The target is a CheY-like chemotaxis protein from Rhizobiaceae.

Target sequence: MPILFYVDDSKDDLFYLDYIRRKQQVDVDLFCFSNPEAAFEALEERLERGDSVPDVLIADLYMPLDSGSSLIARLRRDERFSAMRLGICSGSDAVEDRERALAAGADFYLEKPLDFTGFFRNR

Starting nanobody, numbered sequentially along the chain: QWQLVESGGGLVQAGGSLRLSCTASGFTFSRLVMGWYRQTAGNEREWVAFISMGGLTVYADSVKGRFTISRDNAKNTVYLQMNSLKPEDTAVYYCAAKELRFGGWILYWGQGTPVTVSS

A model of the two together, with the target as the first chain:
Amino acid sequence: MPILFYVDDSKDDLFYLDYIRRKQQVDVDLFCFSNPEAAFEALEERLERGDSVPDVLIADLYMPLDSGSSLIARLRRDERFSAMRLGICSGSDAVEDRERALAAGADFYLEKPLDFTGFFRNR
Amino acid sequence: QWQLVESGGGLVQAGGSLRLSCTASGFTFSRLVMGWYRQTAGNEREWVAFISMGGLTVYADSVKGRFTISRDNAKNTVYLQMNSLKPEDTAVYYCAAKELRFGGWILYWGQGTPVTVSS
Repeated sequence: MPILFYVDDSKDDLFYLDYIRRKQQVDVDLFCFSNPEAAFEALEERLERGDSVPDVLIADLYMPLDSGSSLIARLRRDERFSAMRLGICSGSDAVEDRERALAAGADFYLEKPLDFTGFFRNR
Repeated sequence: QWQLVESGGGLVQAGGSLRLSCTASGFTFSRLVMGWYRQTAGNEREWVAFISMGGLTVYADSVKGRFTISRDNAKNTVYLQMNSLKPEDTAVYYCAAKELRFGGWILYWGQGTPVTVSS
């Protein structure tokens, strides 16, 4: 079962993604975090336990203390997480936001509301 | 010790209405997603409706347009207004709370309140 980390300061968006996962019966281990540091701590705890890193991490572009771009850049510089696919999402389709996310090292950019089609093919 | 206490269940004729209430204690209510499940005899519990901390609502297709979920954070209470009731809505209705902890959603259940819809 693929593991997905989702990072977003909007608890409504965290709930909505879990709701969509359940409604669409997507076979993914979804872990939700309300800030980048909580997500990073969970990543380090997994390494310490010898657990696999997530297959995908998606971060919201705009967060109060730290941007999704900053988290992506931090993870991309860390060889321990090099196998992870890294995504950025936003409620905006602005070209500047997409360019900023890709420049930070994201593998893909998504407009909200998020959709599991194309990531896991219901797995 | 936390508690979820349901009330408002009973017997009602088809086409009628009921309002369920659930009062939560032992939680920080503003951090909870609140909702309702129901269970018919011989079946697994099925979700009915949820309301997030910010007021985002979601409904099962079978109740959309007939049921309305709402919350009153000052009273630590969630409500389910059930209109245009059908015999198929007969079930034990369970209050549910979801709390985000350690990357996962932890689910808490009430004891349930029976609803019977007669034809």

All structures and outcomes here come from computational prediction, with no laboratory measurement behind them.

## Candidate 1: G104R

With G104R in CDR3, the nanobody is predicted to bind far better than the starting design. Glycine makes no consistent contact, whereas arginine forms a salt bridge with target D29 and lies against target F31. Its charged tip and long hydrocarbon stem seem well matched to a strand that presents an acid beside an aromatic ring. This candidate becomes the reference, the design on which further substitutions are made and judged.

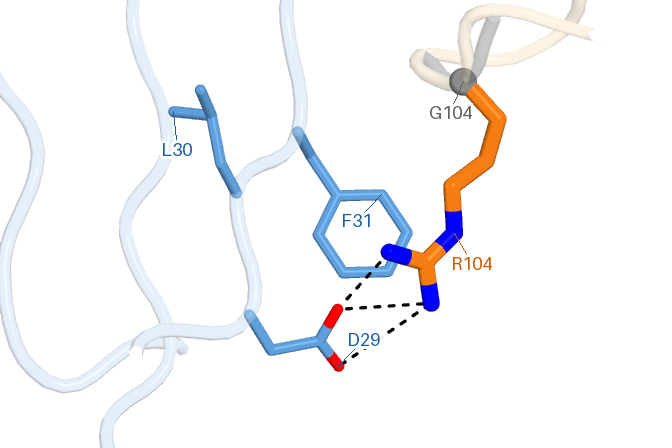
G104R beside target D29 and F31, with the old side chain gray, the new one orange and target residues blue. Here and below, any dashes link polar atoms that lie close in one sampled model; some don't hold up in repeat predictions, and the text doesn't count them.

## Candidate 2: S52K/L100I

S52K/L100I brings a large predicted loss and is set aside. In the reference, S52 in CDR2 hydrogen-bonds to target D12, and L100 in CDR3 rests against target C32. The candidate cannot be placed reliably on the target. Lysine may be too long to replace serine despite its complementary charge, but either substitution could be responsible.

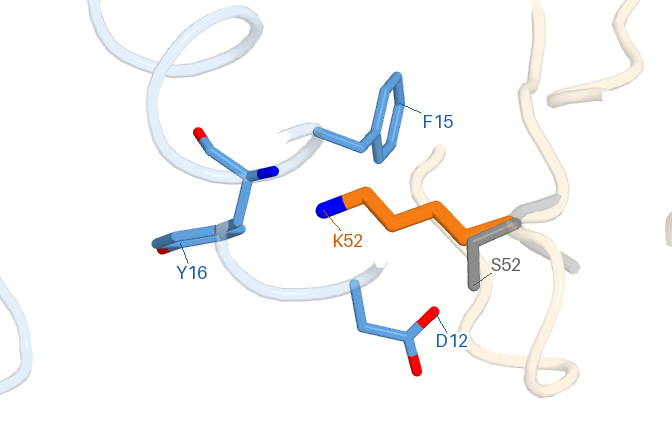
S52K laid onto the reference pose, near target D12, F15 and Y16.

## Candidate 3: R31I/M53D

The R31I/M53D candidate is predicted to bind far worse, so the reference stands. There, target K11 lies near the like charge of R31 in CDR1 and touches M53 in CDR2. Removing a positive charge and adding an acid might seem to suit this lysine, yet no dependable pose emerges, and the contacts leave the loss unexplained.

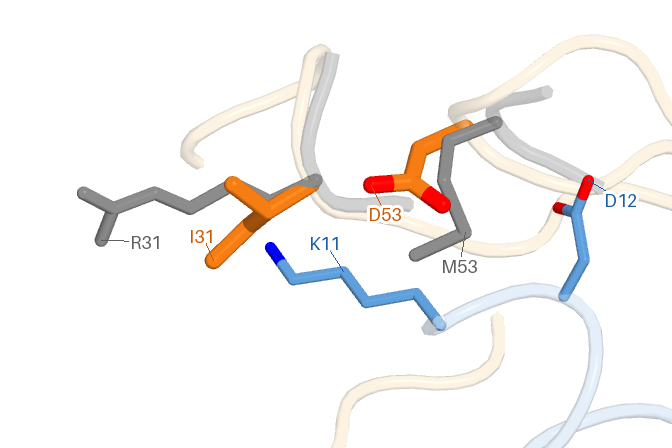
R31I and M53D with target K11 and D12.

## Candidate 4: S52N/G103M

A large predicted loss follows S52N/G103M, and neither substitution is kept. Both alter hydrogen-bonding positions: binder S52 pairs with target D12, while G103 in CDR3 bonds to target C32, backbone to backbone. Larger side chains could obstruct either close approach, although the modelled complex is too uncertain to show this.

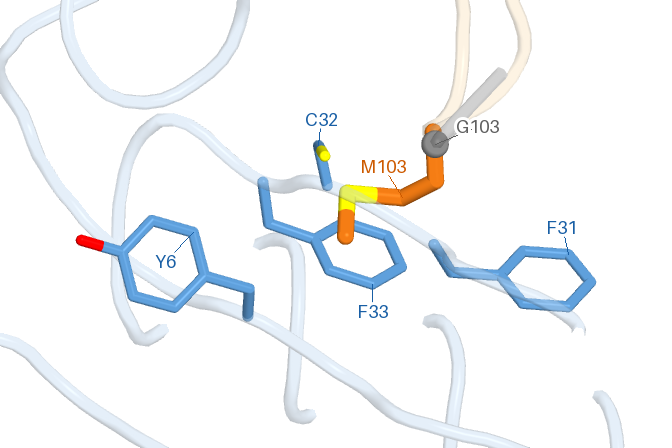
G103M laid onto the reference pose, near target F31, C32 and F33.

## Candidate 5: S52I/M53R

S52I/M53R, both in CDR2, is predicted to bind far worse and is dropped. Isoleucine lacks the hydroxyl that serine offers target D12, and arginine puts a positive charge where methionine meets target K11. Both are plausible penalties, but the candidate has no reliable pose and their effects cannot be separated.

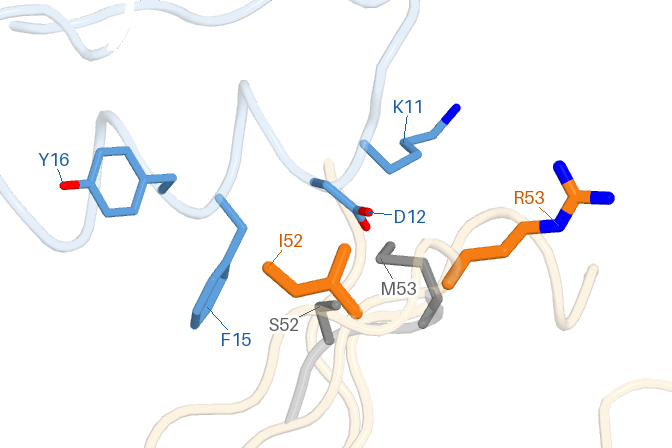
S52I and M53R with target K11, D12, F15 and Y16.

## Candidate 6: F50G/M53P

F50G/M53P gives a predicted gain and becomes the reference. Removing the ring at CDR2 position 50 nearly abolishes its contact with target F15, while proline preserves the contact with target K11. Packing shifts elsewhere: binder S52 settles against target D12, binder L56 reaches target F15 and binder V58 reaches target Y16, although binder W105 leaves target F15.

The freed space and a stiffer loop may together seat CDR2 more closely on the target helix. Neither substitution can be credited alone.

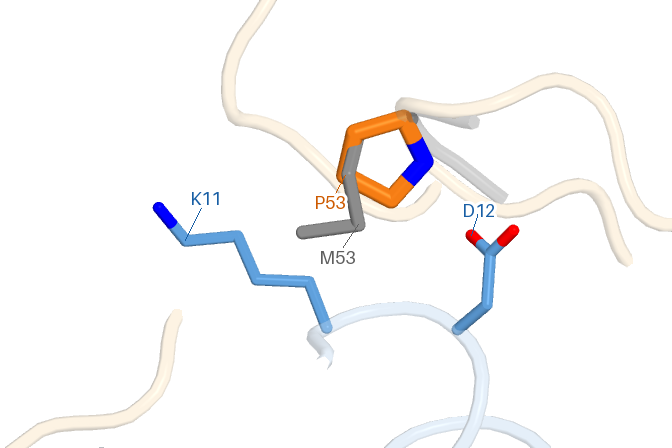
M53P beside target K11 and D12.

## Candidate 7: G50F/W105Y

With G50F/W105Y, the nanobody is predicted to bind worse, and the reference is unchanged. The restored phenylalanine again meets target F15. In CDR3, tyrosine keeps the tryptophan's contact with target D18 but trades target L14 for F15, also hydrogen-bonding to the latter's backbone. Meanwhile, binder V58 loses target Y16, and binder K98 loses a salt bridge to target D18. Closer engagement of one aromatic residue apparently costs fit along the rest of the helix.

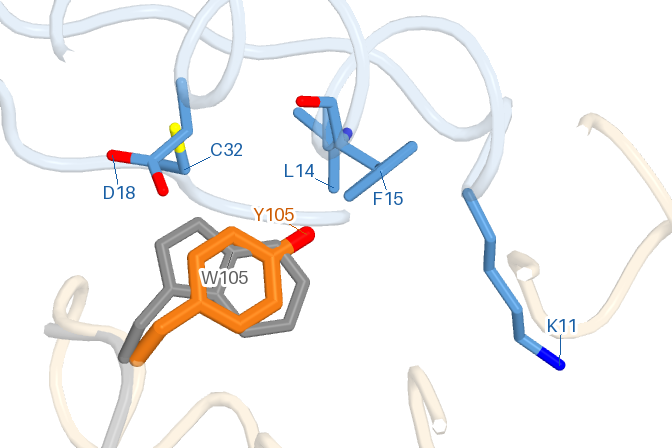
W105Y among target L14, F15 and D18.

## Candidate 8: R31D/F102G

R31D/F102G is predicted to bind better, and both substitutions enter the reference. Binder R31 has no consistent partner in the preceding design, whereas aspartate forms a salt bridge with target K11. CDR3 position 102 only grazes target F31 and F33, with or without its ring. The new charge pair is the more evident explanation, although added loop flexibility from glycine may contribute.

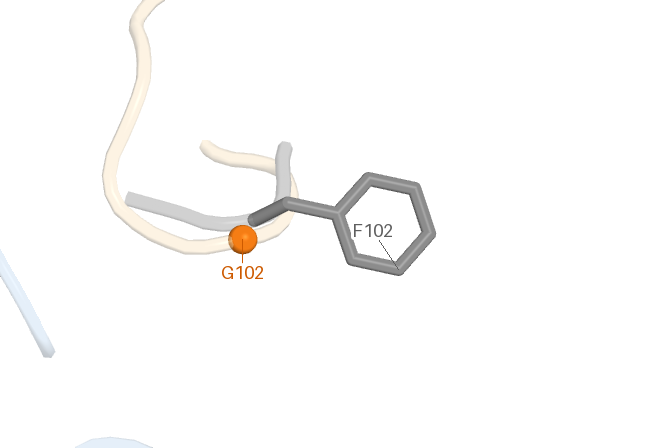
F102G, with no target residue close enough to be drawn.

## Candidate 9: P53Y/G103Y

The pair P53Y/G103Y produces a large predicted loss and is not retained. Binder Y53 still touches target K11, and binder Y103 keeps the backbone bond to target C32 while its ring meets target C32, F33 and A38. However, target D12 loses its packing with binder S52 and its hydrogen bond to the backbone of binder G54. Accommodating the rings may displace CDR2, a cost the added contacts do not appear to repay.

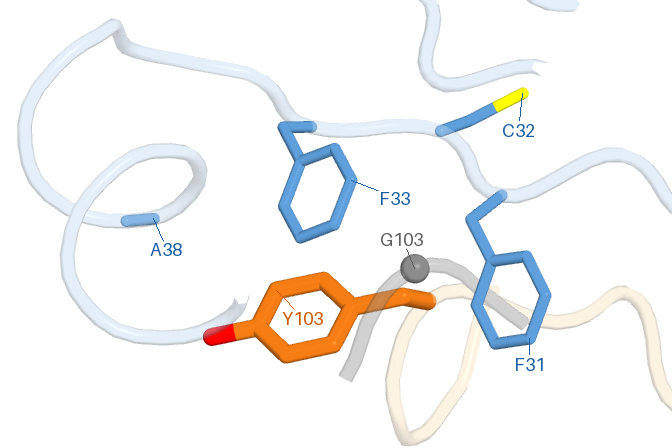
G103Y with target C32, F33 and A38.

## Candidate 10: G103R

On its own, G103R is predicted to bind far worse, leaving the reference in place. The glycine's backbone bonds to target C32, but with arginine no trustworthy pose is found. This isolates position 103 as sensitive, perhaps because approaching the target strand calls for glycine's small size or backbone freedom.

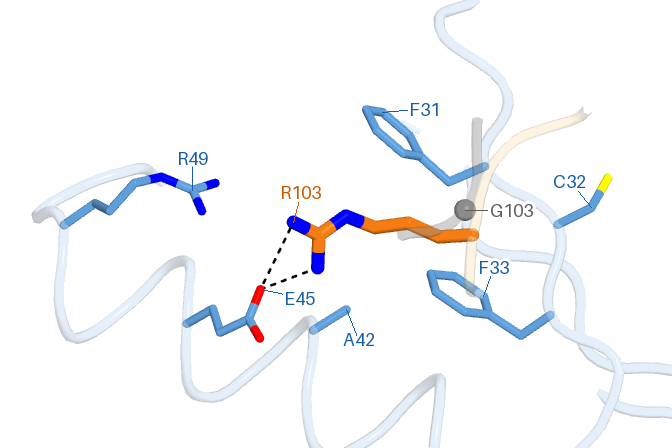
G103R with target C32, F33, E45 and R49.

## Candidate 11: I51T

I51T leaves predicted binding essentially unchanged and is not carried forward. Either residue at this CDR2 position only brushes target F15, which may explain why a smaller, more polar side chain is tolerated. Binder L56 loses contact with target Y16 at no evident cost.

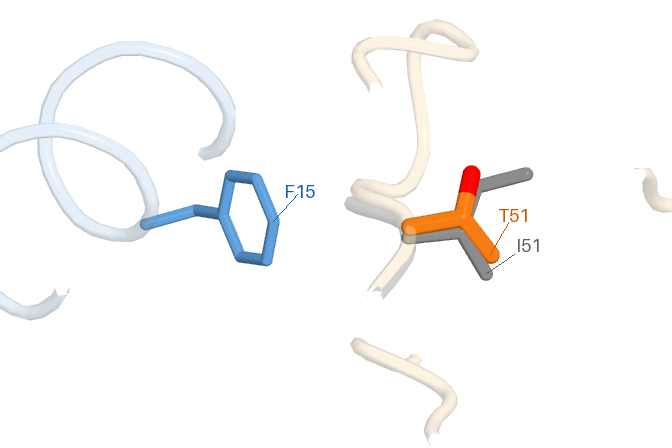
I51T near target F15.

## Candidate 12: G103A/R104T

For G103A/R104T the predicted loss is large, and the reference holds. No convincing pose remains. Threonine has neither the charge nor the reach with which binder R104 engages target D29 and F31, and even alanine's methyl group may disturb the backbone pairing with target C32. The share of each is unknown.

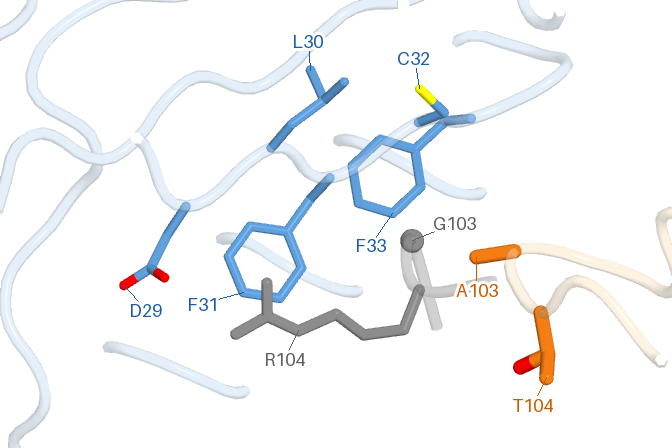
G103A and R104T with target D29, F31 and C32.

## Candidate 13: D31Q/L100E

The nanobody carrying D31Q/L100E is predicted to bind worse and is set aside. Neutral glutamine gives up the salt bridge and scarcely reaches target K11, consistent with a benefit from an acid at binder position 31. Glutamate retains the leucine's contact with target C32, but placing a charge against this largely nonpolar residue may carry its own cost.

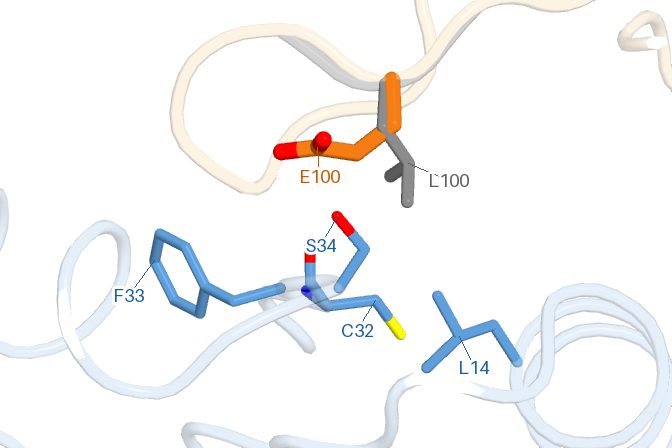
L100E near target L14, C32 and F33.

## Candidate 14: G103L

G103L alone causes a large predicted loss, so the reference keeps its glycine. With leucine at the position that bonds to target C32, the complex cannot be modelled with confidence. Since a hydrophobic side chain fares like the charged arginine, bulk or backbone geometry is a likelier cause than charge.

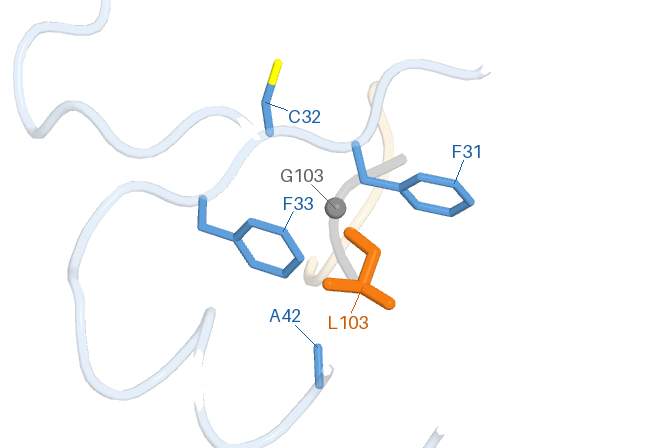
G103L with target F31, C32, F33 and A42.

## Candidate 15: V33E/G103D

V33E/G103D is predicted to bind far worse and is discarded. In CDR1, glutamate touches target F15 as valine does, though its charge is less suited to that ring. Binder D103 loses the backbone bond to target C32 and sits against target F33, near the like charge of target E45.

Binder W105 gains contact with target C32, but binder L100 loses it, and binder R104 leaves both target D29 and F31. The pattern suggests that CDR3 slips from its place on the strand.

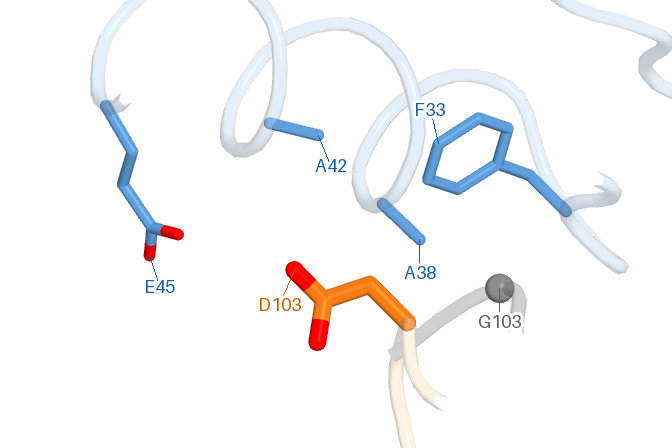
G103D near target F33 and E45, with the reference binder laid onto the new pose.

## Candidate 16: S52V/G103W

S52V/G103W results in a large predicted loss and does not replace the reference. Valine cannot supply the serine's hydrogen bond to target D12, and tryptophan adds great bulk where glycine pairs with target C32. Either could suffice, but without a reliable pose this remains an inference.

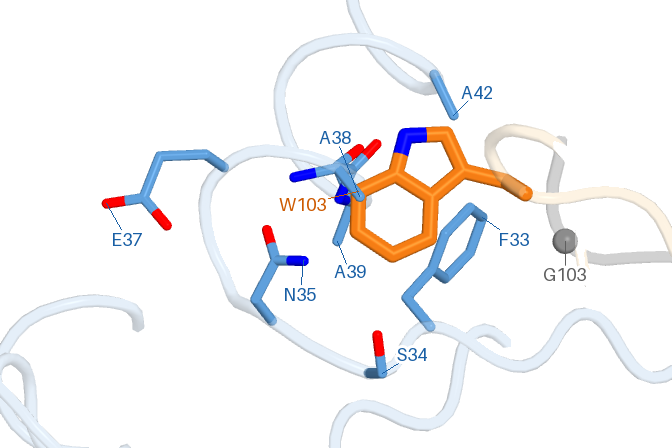
G103W laid onto the reference pose, near target F33, S34 and A38.

## What the predictions favor

The best design is candidate 8, which carries R31D/F50G/M53P/F102G/G104R. It is predicted to bind far better than the start, with a confidently modelled interface.

Final sequence: QWQLVESGGGLVQAGGSLRLSCTASGFTFSDLVMGWYRQTAGNEREWVAGISPGGLTVYADSVKGRFTISRDNAKNTVYLQMNSLKPEDTAVYYCAAKELRGGRWILYWGQGTPVTVSS

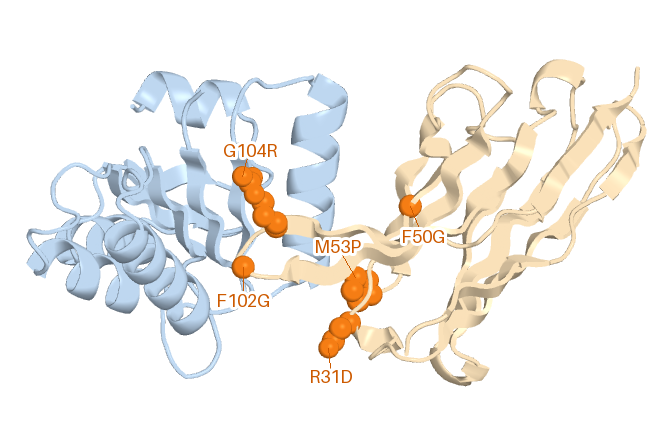
The final complex, with the target pale blue, the binder pale orange and side chains that differ from the start as orange spheres.

Along the target strand, the predictions favor glycine at binder position 103, bonded to the backbone of target C32, and arginine at 104 to span target D29 and F31. These preferences have the firmest support, from single substitutions. Binder L100 adds nonpolar contact nearby.

Along the target helix, they favor an acid at binder position 31 facing target K11, and a small hydrogen-bonding serine at 52 that joins the backbone of binder G54 in holding target D12. Binder G50 and P53 are favored together. These preferences rest on paired substitutions. Hydrophobic binder residues V33, W47, L56, V58 and W105 cover target L14, F15, Y16 and Y19.

The predictions argue against adding a side chain at binder position 103 and, less directly, against enlarging S52, removing the charges at 31 and 104, or adding aromatic contacts at the expense of CDR2's fit on the helix.